# Interface swaps in an antibody Fv directed at a Thalassotalea CoA-binding protein

The target is a CoA-binding protein from Thalassotalea, or possibly one domain of it. The site spans loops and helices where lysines and arginines lie among hydrophobic side chains.

Target sequence: MQDIIDTLKQVKTIALLGASDKPQRASHRVMAYLQQQGYRVLPVNPQLAGQTLHNEMVFASLADVVANISEPIDMVDVFRLPKYLAEIVEQCHTLAIGIIWTQLGVVDADAQALAQQYGIDMIVDRCPKIDIPTLQSQGLLSEPVHG

Starting Fv: VH: QVQLQQSGAELVKPGASVKLSCKASGYTDEEEEDYWVKQRPGQGLEWIGEIAFEVGKSNFNEKFKSKATLTVDKSSSTAYMQLSSLTSEDSAVYYCTRDEAFEYWGQGTLVTVSA VL: DIQMTQSPASLSVSVGETVTITCRASENLFMELAWYQQKQGKSPQLLVYAADKLQDGVPSRFSGSGSGTQYSLKINSLQSEDFGSYYCQHILYRRITFGGGTKLEIK

Predicted structure:
Amino acid sequence: MQDIIDTLKQVKTIALLGASDKPQRASHRVMAYLQQQGYRVLPVNPQLAGQTLHNEMVFASLADVVANISEPIDMVDVFRLPKYLAEIVEQCHTLAIGIIWTQLGVVDADAQALAQQYGIDMIVDRCPKIDIPTLQSQGLLSEPVHG
Amino acid sequence: QVQLQQSGAELVKPGASVKLSCKASGYTDEEEEDYWVKQRPGQGLEWIGEIAFEVGKSNFNEKFKSKATLTVDKSSSTAYMQLSSLTSEDSAVYYCTRDEAFEYWGQGTLVTVSA
Amino acid sequence: DIQMTQSPASLSVSVGETVTITCRASENLFMELAWYQQKQGKSPQLLVYAADKLQDGVPSRFSGSGSGTQYSLKINSLQSEDFGSYYCQHILYRRITFGGGTKLEIK
Repeated sequence: MQDIIDTLKQVKTIALLGASDKPQRASHRVMAYLQQQGYRVLPVNPQLAGQTLHNEMVFASLADVVANISEPIDMVDVFRLPKYLAEIVEQCHTLAIGIIWTQLGVVDADAQALAQQYGIDMIVDRCPKIDIPTLQSQGLLSEPVHG
Repeated sequence: QVQLQQSGAELVKPGASVKLSCKASGYTDEEEEDYWVKQRPGQGLEWIGEIAFEVGKSNFNEKFKSKATLTVDKSSSTAYMQLSSLTSEDSAVYYCTRDEAFEYWGQGTLVTVSA
Repeated sequence: DIQMTQSPASLSVSVGETVTITCRASENLFMELAWYQQKQGKSPQLLVYAADKLQDGVPSRFSGSGSGTQYSLKINSLQSEDFGSYYCQHILYRRITFGGGTKLEIK
């Protein structure tokens, strides 16, 4: 729990993998929610690349985000199927991104072991749209998180 | 336009098994998931489980873990649900849906379990 | 698992009336609640997502509201095509629960 609080306070720029242009999808609403909390959120989806989503350009890949965005990417937020998680850990390692947050149901034990091997911090099977308001109600996070 | 087509009605005997199908057309999400819902006559909706096409991994409502088996054929965008050891409690309409938002529903398949 | 209690179970009303259906959850849903309409003999159809967002093509006489553990669907100026059953649904990824349903019948 303290790890999650510290991460949410320290992170400012997030790459969101599995972005969607459908408001009915959780990744669409979580992106907007994180922006409301003061995070910069950079959406990644190869099928939507070049479109605008919540006032940000959609990138085809995490590498494209890093290549085109001047600020460091502090964390990756994962809305992809668990089978892709190990590949995402490899990408984060190559791109020197030290924090991975996986959304509900995105769990892979081999990927978690790989992240540990690379020294990448992994927050697993959680949603910030649940955790942030809960922690704010307990007085453990400011409202918004980044004012 | 996404369309979900389910297999036809089934009349089966107690103790038997039945395999229902749900084929999508117009669905292009590579991280495709299929969801199954049960509705007994005059009753509400119950979630049975889900399956991810790419991985073939299923997640179930605890009530249905021993009753249902989910499989997929990714090449045809078809999901299958097998119901085993049928009893009269399994007589229902079974719906498939695609997408986590439950935006697309099939027409339903009636299963009647009768001696 | 999250328990969803929907009320009323049934309601007899006339065309032109305003109807409110409620859904209570055993835990905070964080606005991750949907409403579905099911007409007799048909599959369910999405009306409202994220508690208060109207699905494309749904008439503006429908609206969703609520937060936390209590949510409502309101139908203003009921039309004849609105009779049927209504279900609330909670989905947090891989955890899915429907309410018991509300049958809306013509008086």

All structures and effects on binding described here come from computation, not experiment. Numbering is sequential along each chain. Binder residues carry a VH or VL label, and unlabelled residues are the target's.

Initially, VH carboxylates pair with K22, R25, R80 and K83, while VL rests against P23, Q24, I130 and P133 and pairs with R29 and K129. Each variant is built on and compared with the template, the best design so far.

## 1. VH E30T

The VH E30T variant's affinity is estimated to be close to the template's. This CDR-H1 position trades a marginal contact with R80 for one with Q47, and VH E33 settles against L81. The swap is not kept.

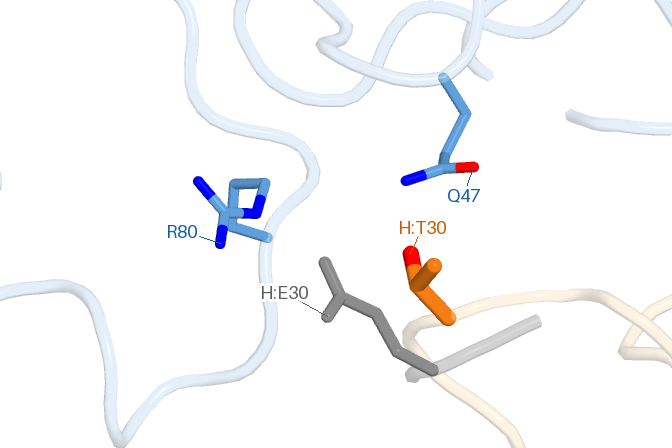
VH E30T near Q47 and R80, with the old side chain gray, the new one orange and target residues blue. Only one of the repeated predictions is pictured each time, with dashes for its possible hydrogen bonds; only those that persist from model to model count as bonds in the text.

## 2. VL M31D

With VL M31D, the modelled complex seems about as tightly bound. Methionine and aspartate alike only graze K129 from CDR-L1, so the added charge finds no salt bridge. VL A50 loses its packing on R29, and the template stands.

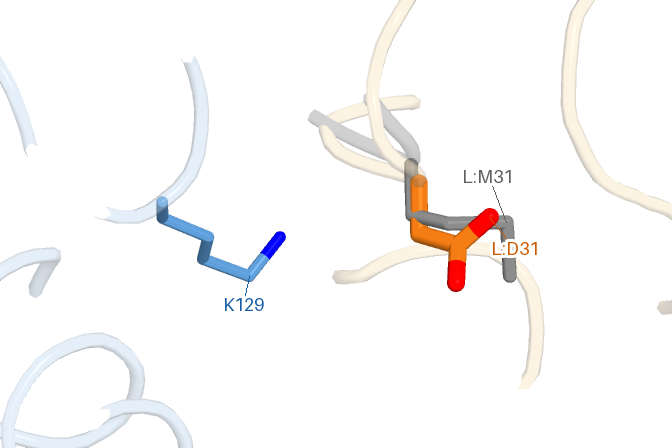
VL M31D beside K129.

## 3. VH V55Y

The predicted effect of VH V55Y on binding is negligible. Tyrosine retains this CDR-H2 position's contact with K83 and also reaches L81, but the extra packing apparently adds little. Valine stays.

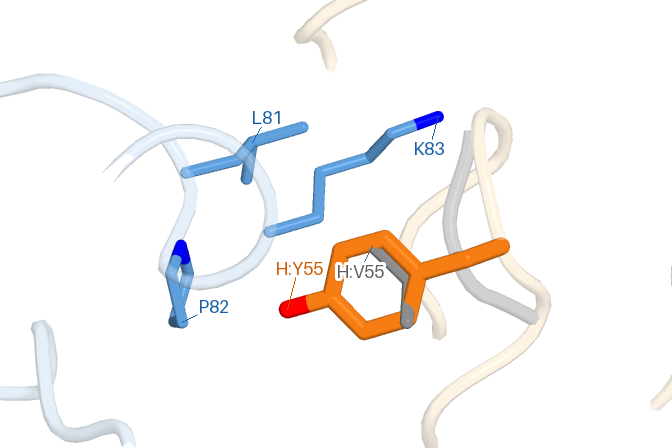
VH V55Y with L81, P82 and K83.

## 4. VH T28E/V55T

Bearing VH T28E/V55T, the Fv is expected to bind with similar strength. VH position 28 in CDR-H1 still just brushes Q47, while VH T55 gives up valine's packing on K83, suggesting that this contact is dispensable. Neither swap is kept.

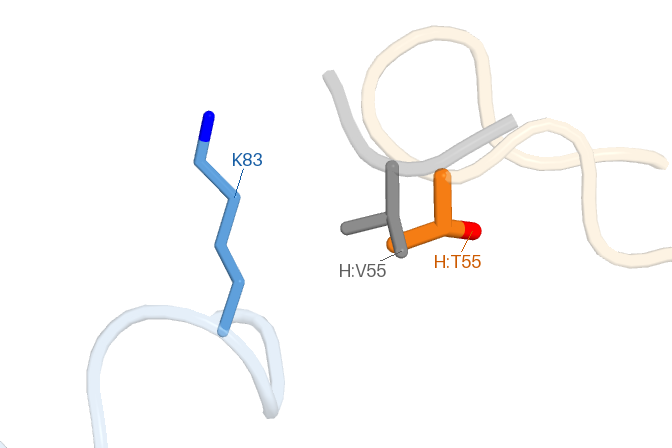
VH V55T beside K83.

## 5. VL Q55S

VL Q55S does essentially nothing to predicted binding. The shorter serine loses the CDR-L2 hydrogen bond to Q24, but VH E103 forms one with the same residue, which may compensate. The template keeps glutamine.

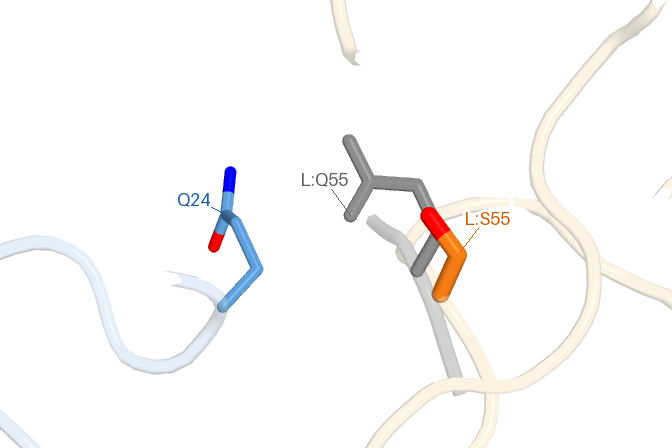
VL Q55S beside Q24.

## 6. VL Y49K

Against the template, VL Y49K is predicted to bind far more weakly. The framework tyrosine lies against P23 and Q24, whereas the lysine variant cannot be placed reliably on the target. A flexible cation is probably a poor substitute for a ring at this basic site, and the swap is dropped.

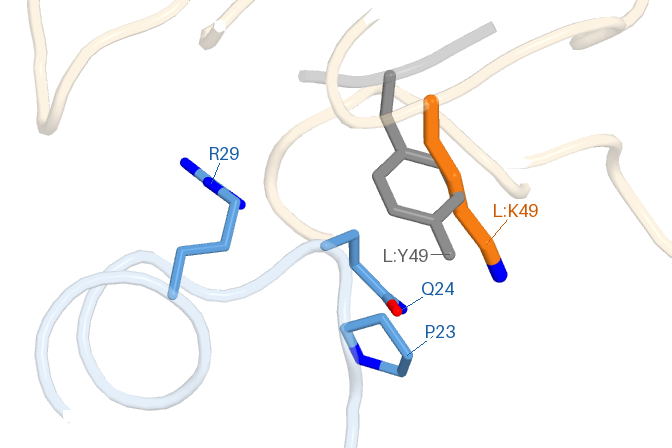
VL Y49K with P23, Q24 and R29.

## 7. VH V55T/A101V

The affinity of VH V55T/A101V is estimated to be near the template's. VH T55 lets go of K83, and valine in CDR-H3 meets Q24 as alanine does. VH E31 loses its contacts with R80 and Y84 while VH E30 engages L81 and Y84, possibly an even exchange. The template is unchanged.

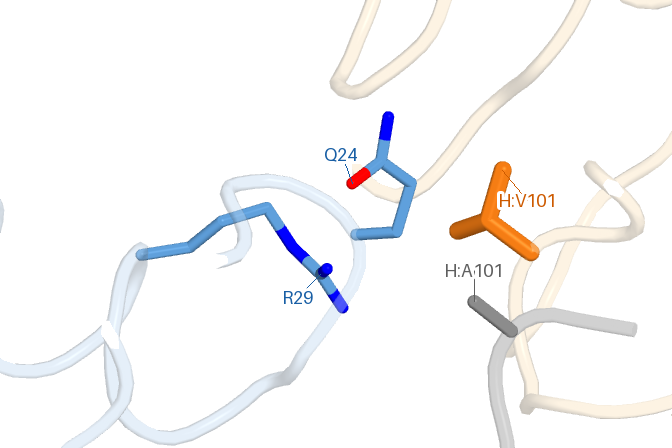
VH A101V with Q24 and R29.

## 8. VL Y49D/L92R

With VL Y49D/L92R, the modelled complex seems much more loosely bound. Charges replace the ring against P23 and Q24 and the CDR-L3 leucine against I130, and no dependable pose emerges. Lost nonpolar packing at either position could be responsible. Both swaps are discarded.

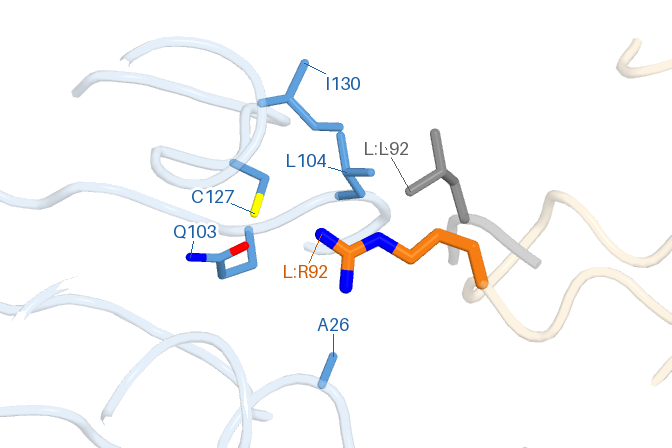
VL L92R with A26, L104 and I130 among the surrounding residues.

## 9. VH Y27F

For VH Y27F, the computed effect on binding is about nil. The CDR-H1 tyrosine only skims R25 and phenylalanine makes no lasting contact, so the hydroxyl appears to matter little. Tyrosine stays.

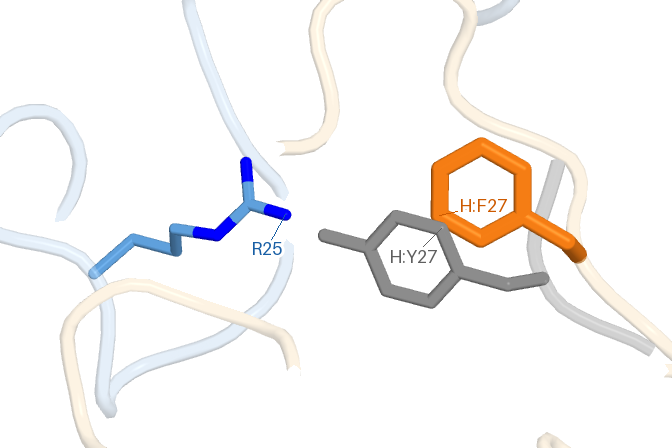
VH Y27F near R25.

## 10. VH E33F

Bearing VH E33F, the Fv is predicted to bind far more strongly. The CDR-H1 glutamate hardly reaches L81, whereas phenylalanine packs against it. A nonpolar ring plausibly covers this loop leucine without the cost of stripping water from a carboxylate. The variant becomes the template.

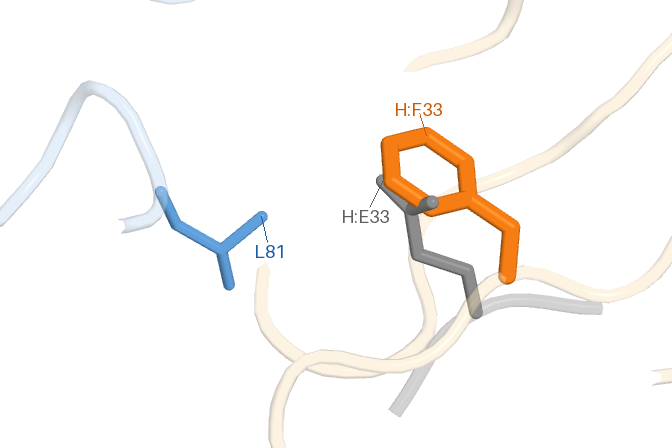
VH E33F beside L81.

## 11. VH E31R/VL E32D

VH E31R/VL E32D sharply reduces predicted binding. VH E31 in CDR-H1 forms a salt bridge with R80, hydrogen-bonds to the L81 backbone and nestles among R80, L81 and Y84. Arginine forfeits these contacts and brings a like charge near R25. The pose shifts, and VH D99 loses its bridge to K22.

VL D32 still pairs with R29 and K129, so the VH charge reversal is the likelier cause, although it is not tested alone. Neither swap is kept.

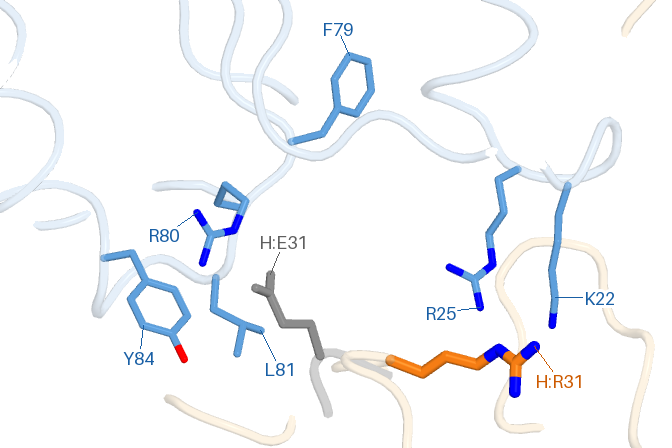
VH E31R with residues including R25, R80, L81 and Y84.

## 12. VL Y49F/I96Y

Compared with the template, VL Y49F/I96Y is predicted to bind more tightly. Phenylalanine preserves the packing on P23 and Q24, and neither residue at VL position 96 in CDR-L3 steadily touches the target. The contacts do not explain the gain or assign it to either swap. Both enter the template.

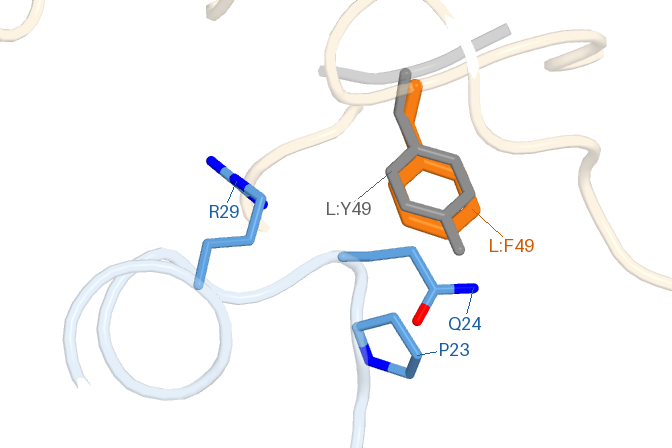
VL Y49F with P23, Q24 and R29.

## 13. VH E32D

The VH E32D variant's estimated affinity roughly matches the template's. This CDR-H1 glutamate forms a salt bridge with R25 in the current template, and so does aspartate, suggesting that either length serves. Glutamate stays.

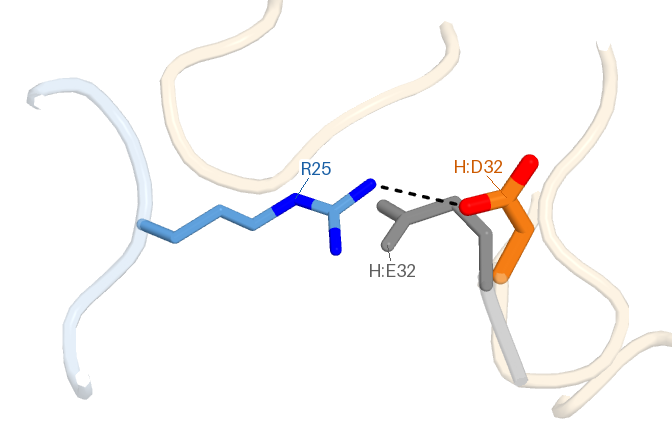
VH E32D beside R25.

## 14. VL E32N

With VL E32N, the complex is computed to be far more loosely bound. The CDR-L1 glutamate bridges R29 and K129, while neutral asparagine leaves the pose uncertain. Similarly sized aspartate holds those bridges in variant 11, which points to lost charge more than lost reach. The swap is dropped.

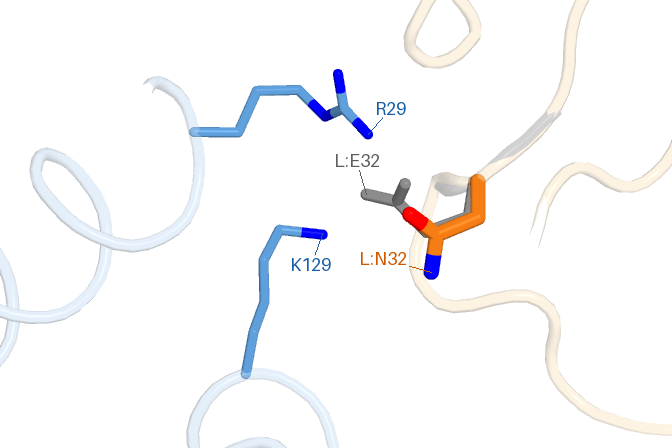
VL E32N laid onto the template's pose, with R29 and K129.

## 15. VH E54V/VL F49Q

The predicted effect of VH E54V/VL F49Q is strongly unfavorable. VH E54 in CDR-H2 leans on L81 and pairs with K83, whereas valine merely grazes K83. VL Q49 still contacts P23 and Q24, but without a ring. Nearby, Q24 exchanges its hydrogen bond with VL Q55 for bonds with VH D99 and VH E103, and the latter loses its bridge to K22. Either swap could account for the decline, and neither is kept.

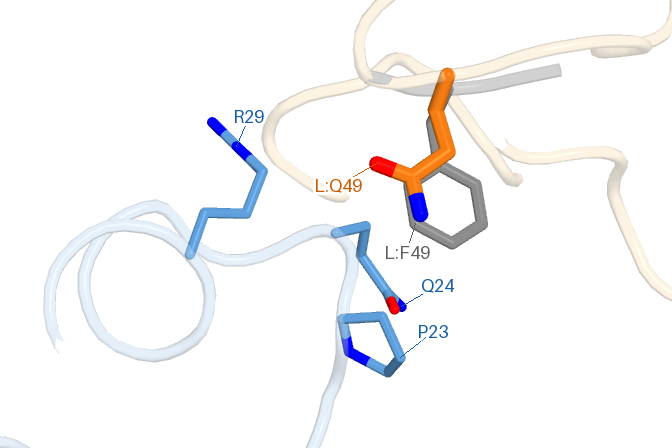
VL F49Q with P23, Q24 and R29.

## 16. VH D29Y/V55D

Bearing VH D29Y/V55D, the Fv is expected to bind more strongly. In CDR-H1, aspartate's salt bridge with R25 gives way to tyrosine packing on K22, plausibly along the lysine's aliphatic stem. VH D55 has only a glancing contact with K83, where valine packs. VH E54 trades its K83 bridge for a hydrogen bond to Y84, and VH E103 gains packing on Q24. The swaps' contributions cannot be separated, and both are kept.

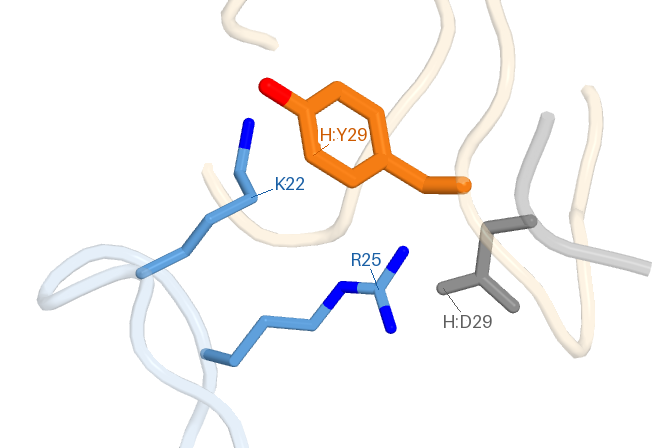
VH D29Y with K22 and R25.

## The resulting design and the target's preferences

The best design overall is variant 16, which carries VH D29Y/E33F/V55D and VL Y49F/I96Y. It has a confidently modelled interface and is predicted to bind far better than the starting Fv.

Final Fv: VH: QVQLQQSGAELVKPGASVKLSCKASGYTYEEEFDYWVKQRPGQGLEWIGEIAFEDGKSNFNEKFKSKATLTVDKSSSTAYMQLSSLTSEDSAVYYCTRDEAFEYWGQGTLVTVSA VL: DIQMTQSPASLSVSVGETVTITCRASENLFMELAWYQQKQGKSPQLLVFAADKLQDGVPSRFSGSGSGTQYSLKINSLQSEDFGSYYCQHILYRRYTFGGGTKLEIK

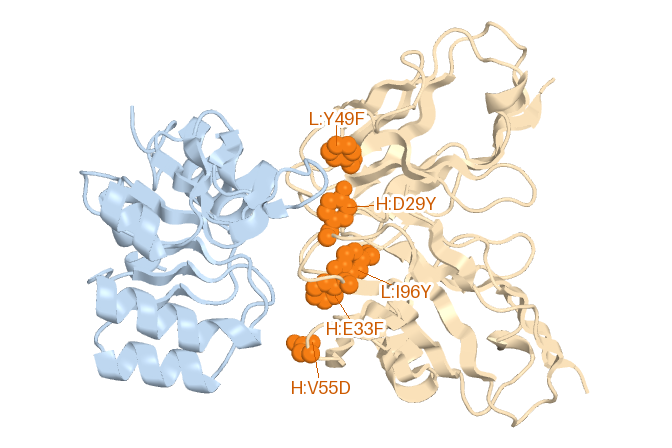
The whole final complex, with the target pale blue, the binder pale orange and side chains that differ from the start as orange spheres.

The predictions favor carboxylates at particular basic residues and rings over nonpolar surfaces. Single swaps support phenylalanine at VH 33 against L81, an acid at VL 32 between R29 and K129, and an aromatic residue at VL 49 over P23 and Q24. Paired swaps more tentatively support glutamates at VH 31 and VH 54, tyrosine at VH 29 and leucine at VL 92. VH D99 against K22 and R25, and VL F30 against I130 and P133, also form part of the modelled interface but are never varied.

VH positions 27, 28, 30 and 55 and VL positions 31 and 55 tolerate the swaps tried. The predictions argue against neutralizing VL E32, replacing the ring at VL 49 with a charged or polar side chain, and probably against a positive charge at VH 31, near R25 and R80.